A tryptophan near the end of the target chain marks one side of this binding site, which also takes in a patch of proline, leucine and isoleucine side chains. The target is a PAS domain-containing protein from Dongiaceae, and its partner is a helical minibinder of 87 residues. All structures and outcomes here are computed predictions, untested by experiment.

Target sequence: MSSWREIEKTEAKLVRQLHDYWQAKRRGRDVPDRADIDPAEIKPLLPNILLSEWSEPPFRIRYRLVGGGICKVTGFDFTGRYLDELLPTDSENRWHDDYREARDDRVPILGAVVVPTVQGDQFRYEFGIFPLTLGGEAVRQFIAIEDYGGREPRTRQLEDQLKPWGEKR

Starting binder: SPREEWAEEYRKLAEEARKVNPEIARIYEILEKLILKPQSPTLREDMEEIVKLYFKLAKKGLLSEEIKEKIFYGVEHILFLRAFGVS

Predicted structure:
Amino acid sequence: MSSWREIEKTEAKLVRQLHDYWQAKRRGRDVPDRADIDPAEIKPLLPNILLSEWSEPPFRIRYRLVGGGICKVTGFDFTGRYLDELLPTDSENRWHDDYREARDDRVPILGAVVVPTVQGDQFRYEFGIFPLTLGGEAVRQFIAIEDYGGREPRTRQLEDQLKPWGEKR
Amino acid sequence: SPREEWAEEYRKLAEEARKVNPEIARIYEILEKLILKPQSPTLREDMEEIVKLYFKLAKKGLLSEEIKEKIFYGVEHILFLRAFGVS
């Protein structure tokens, strides 16, 4: 897992698109507010988007909503779960560090992840973590994106995305 | 507005679907409603109706891939509108 701040190092189209949208919504501030983000303006990105919030102490990331494209890749919808509940105990990752840095430094954190597949191969995807305020000056939430390069068709995910709504939640 | 334009797309889809399958039209009608009012107090009930109709129709082989995609994107966008607090 590697991260950077320079958009020029990002190759993934969806990450670049959200970056440009987020930059446009700043309107002279360093961080836009959640109210400045309109999901209807970024509809094609939503399957790959994560919306999250932080709490402390300890520093934790809770997912408020997970796009269906991400759920297909992970095999389940982790909306409402904490990042630390999803990570291997001895995992060497920078996820919490990247979220904390985005909050503290008030800038997007971009990067790439290499993960093993169930077949034992590896695949690489790019991500972006974009800080948001929530009615004040402090960063409270994040809009993030993961671009898998179109590895799987979205139509296969539709039925899996609907099943939780057919179950008691 | 982009949201009103999206709702209008589902209104038109419902209008066309009524000519062929009123249950597909019903799904599109609910989606139009929720796009216009994503904070609807009936969201849970409306989503449960969409799920029931979707799986009934899918079991009968009545959902093309295009129809499945329209339903999926509609549901997902409504959830994002709610999560962002859009009225």

Each variant changes the binder and is compared with the parent, the best design so far.

## Variant 1: Val51 and Phe80

With tyrosine in place of Val51 and isoleucine in place of Phe80, the target is predicted to be engaged less well than by the parent. Val51, on helix 3, touches target Leu162, while Phe80, on helix 4, sits among target Pro39, Leu46, Ile49, Leu65 and Gly67. The variant has no reliable pose, and neither change can be blamed alone.

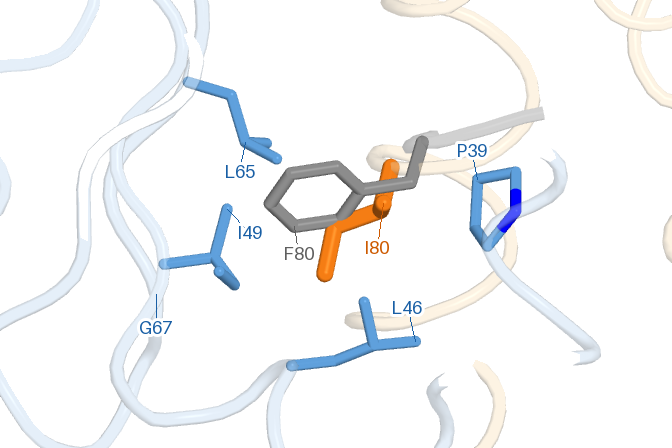
Isoleucine (orange) in place of Phe80 (gray), with target residues including Leu46, Ile49 and Leu65 in blue. Dashes in these pictures mark polar contacts in a single prediction; the text follows the consensus of the predictions, so the two can differ.

## Variant 2: Phe80

In the variant with tyrosine in place of Phe80, the binder's modelled hold is weaker. Its placement is uncertain, but the added hydroxyl is plausibly costly to bury in that largely nonpolar pocket.

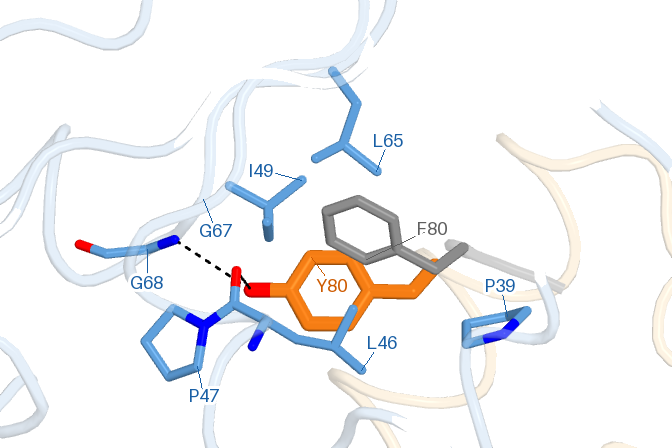
Tyrosine in place of Phe80, near target Leu46, Ile49 and Leu65.

## Variant 3: Phe72 and Phe84

Consider lysine in place of Phe72 and proline in place of Phe84: predicted affinity is lowered. In the parent, Phe72 meets target Gly68, Leu158 and Gln161, and Phe84 meets target Arg34, Ile37, Pro39, Leu51 and Ile143. No dependable pose emerges; losing either ring could matter, and proline may also disturb helix 4.

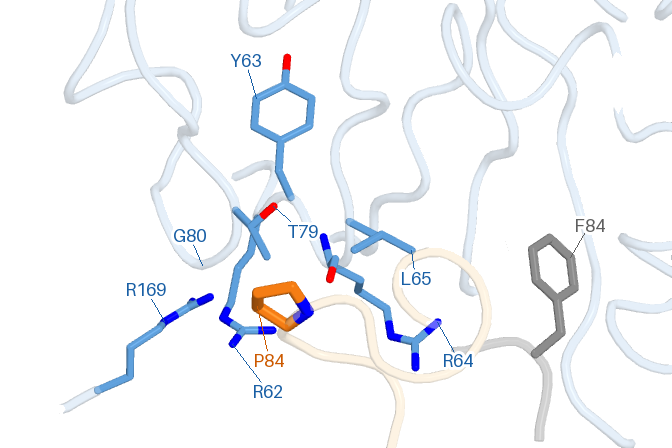
Proline in place of Phe84, laid onto the parent's pose, near target Arg64 and Leu65.

## Variant 4: Leu43 and Leu81

Alanine in place of Leu43, with phenylalanine in place of Leu81, is expected to weaken binding. Leu43 rests against the target's tryptophan, Trp165, and Leu81 against its Pro39. Alanine may leave a gap or phenylalanine may crowd the proline, though the new arrangement is unresolved.

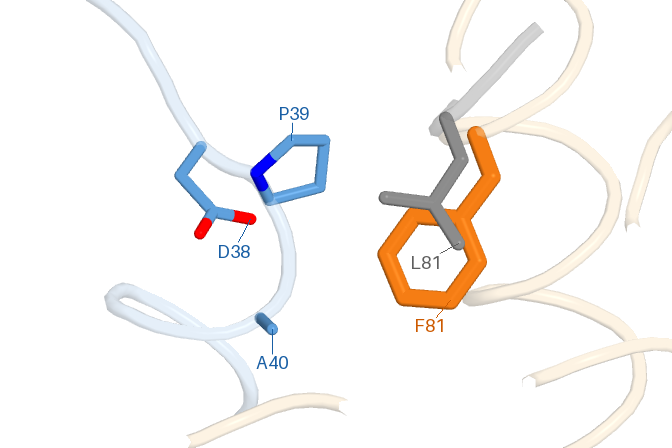
Phenylalanine in place of Leu81, near target Asp38, Pro39 and Ala40.

## Variant 5: Glu69 and Glu76

With tyrosine in place of Glu69 and phenylalanine in place of Glu76, computed engagement is worse than the parent's. Glu69 touches target Thr155, and Glu76 hydrogen-bonds to the backbone of target Gly68. A phenyl ring cannot make that bond, which may contribute, but there is no trustworthy pose to check.

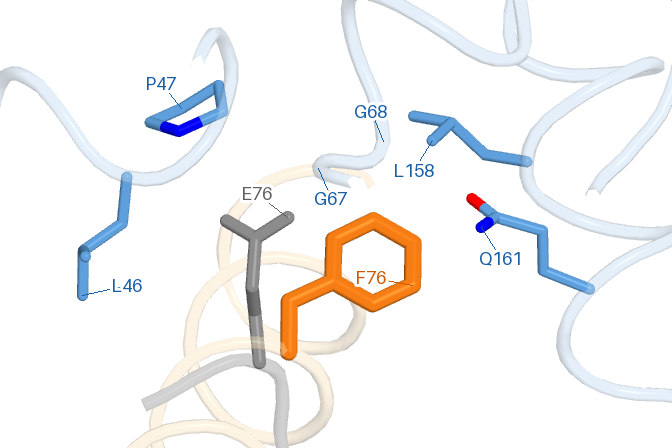
Phenylalanine in place of Glu76, near target Pro47, Gly68 and Gln161.

## Variant 6: Leu53

In the variant with isoleucine in place of Leu53, the predicted hold is essentially unchanged. Neither side chain makes lasting contact with the target from this helix 3 position, and the parent is kept.

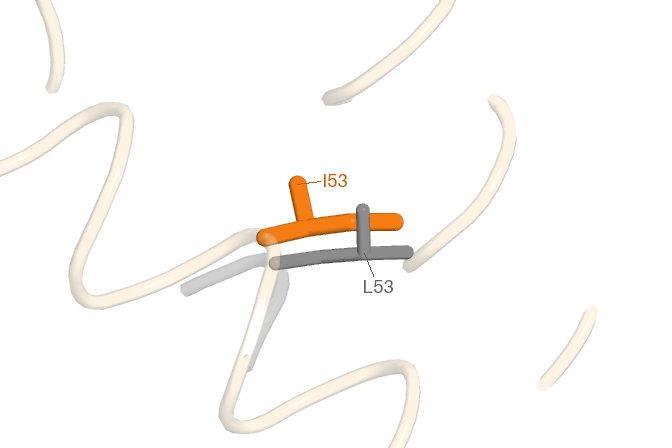
Isoleucine in place of Leu53, with no target residue near enough to draw.

## Variant 7: Phe84

Consider glutamate in place of Phe84: computed affinity falls. Although target Arg34 offers a nearby positive charge, the variant finds no convincing position. The ring's packing against target Ile37, Pro39 and Leu51 is probably worth more than a possible salt bridge.

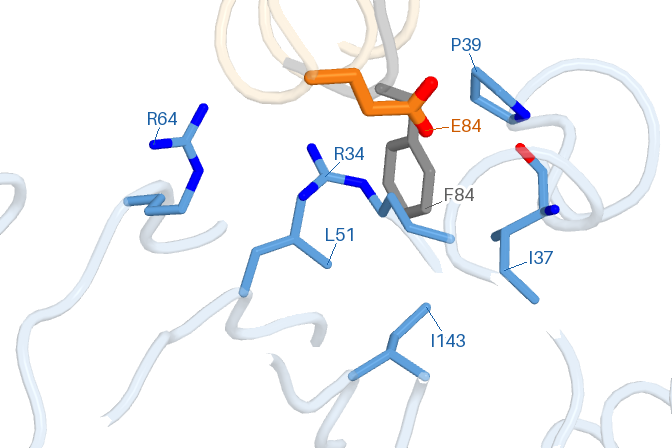
Glutamate in place of Phe84, near target Arg34, Ile37 and Leu51.

## Variant 8: Pro2 and Trp6

Tyrosine in place of Pro2, with glutamine in place of Trp6, is expected to weaken binding. These helix 1 residues originally touch target Ala40 and Lys43, respectively. The new contacts are uncertain and leave the loss unexplained.

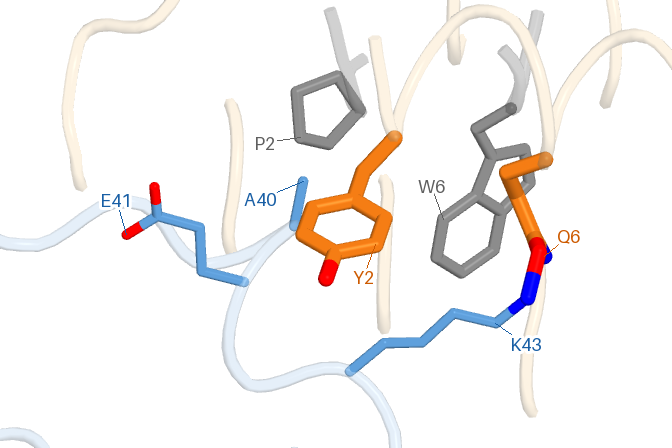
Tyrosine and glutamine in place of Pro2 and Trp6, near target Ala40, Glu41 and Lys43.

## Variant 9: Phe72 and Glu76

With glutamate in place of Phe72 and valine in place of Glu76, the target is predicted to be engaged less well. The pair removes both the ring beside target Leu158 and the carboxylate bonded to target Gly68. Either loss might explain the lack of a clear pose.

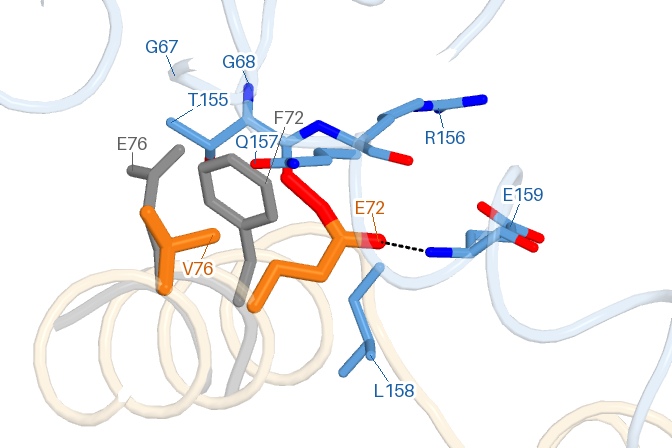
Glutamate and valine in place of Phe72 and Glu76, near target Gly68 and Leu158.

## Variant 10: Trp6 and Phe80

In the variant with glutamate in place of Trp6 and tryptophan in place of Phe80, the modelled hold is weaker. Glutamate could in principle pair with target Lys43, while tryptophan may overfill the pocket by target Leu46. No settled pose supports either idea.

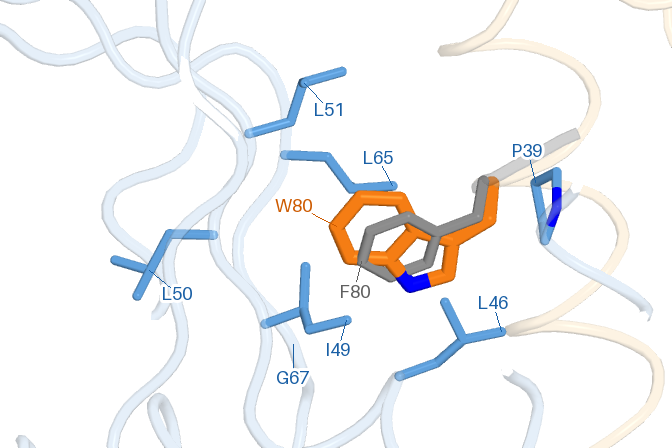
Tryptophan in place of Phe80, near target Leu46, Ile49 and Leu51.

## Variant 11: Phe72 and His77

Consider lysines in place of Phe72 and His77: predicted affinity is lowered. His77 lies against target Lys43 and Leu46, so a lysine there may be repelled, while the other lysine gives up aromatic packing on target Leu158. The variant's placement is doubtful, and the starting design remains the parent.

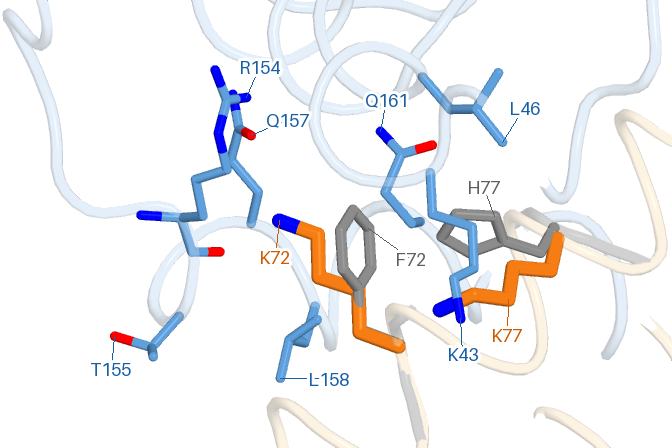
Lysines in place of Phe72 and His77, laid onto the parent's pose, near target Lys43, Leu46 and Leu158.

## Variant 12: Trp6 and His77

Isoleucine in place of Trp6, with leucine in place of His77, is expected to improve binding greatly. Ile6 keeps the contact with target Lys43 and adds Ala40. Leu77 stays against target Leu46 but trades Lys43 for Pro39 and Ala40. Leucine plausibly suits this nonpolar surface better than the more polar histidine, although the credit cannot be divided between the changes. Both are carried forward in the new parent.

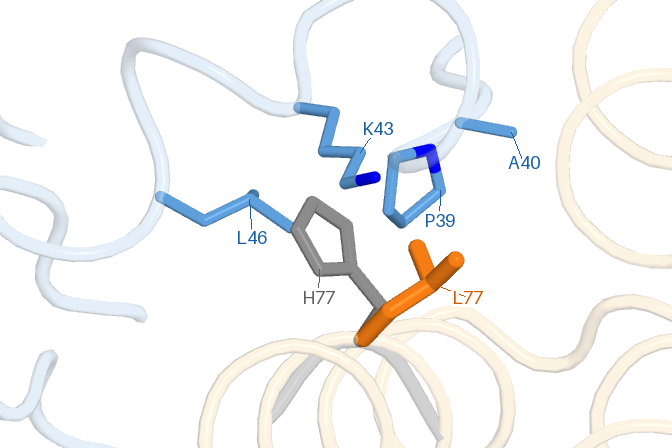
Leucine in place of His77, near target Pro39, Ala40, Lys43 and Leu46.

## Variant 13: Ala83

With tyrosine in place of Ala83, modelled engagement is worse than the new parent's. Ala83, late in helix 4, touches target Leu65 and makes a backbone hydrogen bond to target Arg34. Tyrosine loses that bond, adds packing on target Leu51 and Arg64, and hydrogen-bonds to Gln141. Despite some gains elsewhere, binder Leu79, Phe80 and Phe84 lose touch with target Leu65, Gly67 and Ile143, respectively, suggesting that the ring unsettles its neighbors.

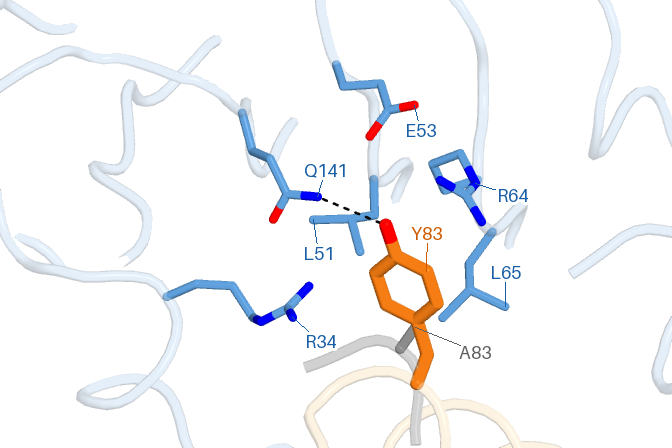
Tyrosine in place of Ala83, near target Arg64, Leu65 and Gln141.

## Variant 14: Phe80

In the variant with tryptophan alone in place of Phe80, the predicted hold is weaker. The larger ring stays in the pocket, reaching target Leu50 and Leu51 but leaving Gly67, while binder Leu79 separates from target Leu65. The extra bulk may come at the expense of the surrounding fit.

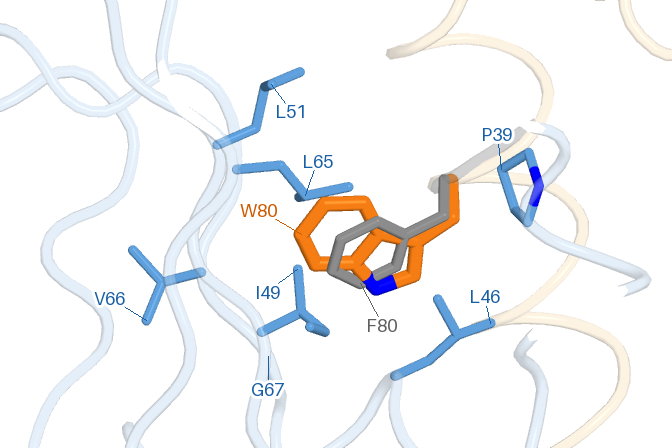
Tryptophan in place of Phe80, near target Leu46, Leu51 and Leu65.

## Variant 15: Ile6

Consider asparagine in place of Ile6: predicted affinity is raised. Packing against target Ala40 and Lys43 gives way to a hydrogen bond with that lysine. Binder Tyr10 also bonds to it, and binder Phe80 reaches target Leu51, though binder Glu76 and Ala83 give up some contacts. A short amide seems well matched to the charged lysine; polar glutamine and glutamate appear here only alongside other changes, so their own effects are unknown. Asn6 joins Leu77 in the parent.

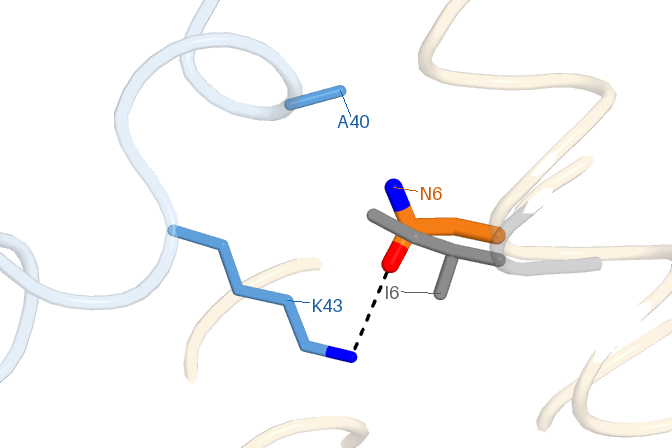
Asparagine in place of Ile6, near target Ala40 and Lys43.

## Variant 16: Glu76 and Phe80

Aspartate in place of Glu76, with leucine in place of Phe80, is expected to weaken binding severely. Both changes look conservative, yet no credible pose remains. Aspartate may fall short of the backbone of target Gly68, and leucine may underfill the pocket; their effects cannot be separated.

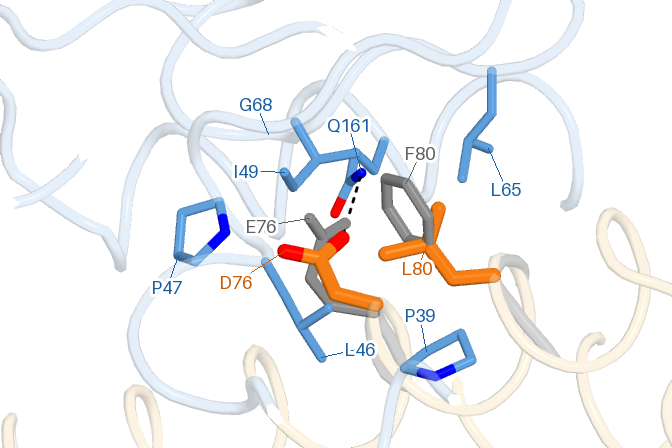
Aspartate and leucine in place of Glu76 and Phe80, near target Leu46, Leu65 and Gly68.

## Variant 17: Ala83

With phenylalanine in place of Ala83, the target is predicted to be engaged less well. The ring adds packing on target Arg34, Leu51 and Arg64, and the backbone hydrogen bond, made to Arg64 in this parent, moves to Arg34. As with tyrosine, binder Leu79 loses target Leu65, again suggesting crowding.

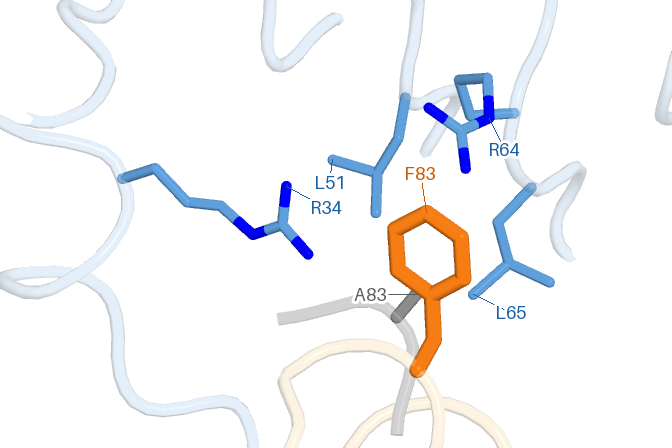
Phenylalanine in place of Ala83, near target Arg34, Leu51, Arg64 and Leu65.

## What this target wants

The best design is variant 15, with asparagine in place of Trp6 and leucine in place of His77. It is predicted to bind far better than the start, through a confidently modelled interface.

Final binder: SPREENAEEYRKLAEEARKVNPEIARIYEILEKLILKPQSPTLREDMEEIVKLYFKLAKKGLLSEEIKEKIFYGVELILFLRAFGVS

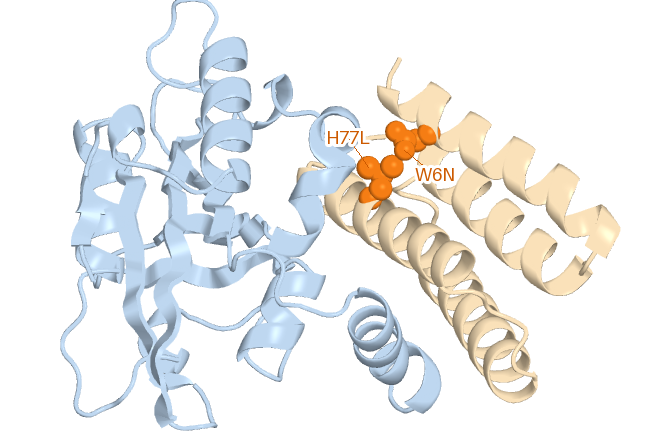
The final complex, with the target pale blue, the binder pale orange and the changed side chains as orange spheres.

The predictions favor a hydrophobic face on binder helix 4, gathered around target Pro39. Phenylalanine is preferred to tyrosine or tryptophan at position 80 and to glutamate at 84, and small alanine to either aromatic tried at 83. Leucines at 77 and 81, Phe72 beside target Leu158, and Glu76 bonded to target Gly68 complete this face, though their support comes only from paired changes.

On the flanks, the favored design sets nonpolar Leu43, Met47 and Val51 against target Trp165, and offers target Lys43 polar partners: hydrogen bonds from Asn6 and Tyr10, and a salt bridge from Glu9. The predictions argue against putting charges or hydroxyls into the nonpolar patch, shortening positions 76 and 80 together, or adding bulk merely to gain contacts.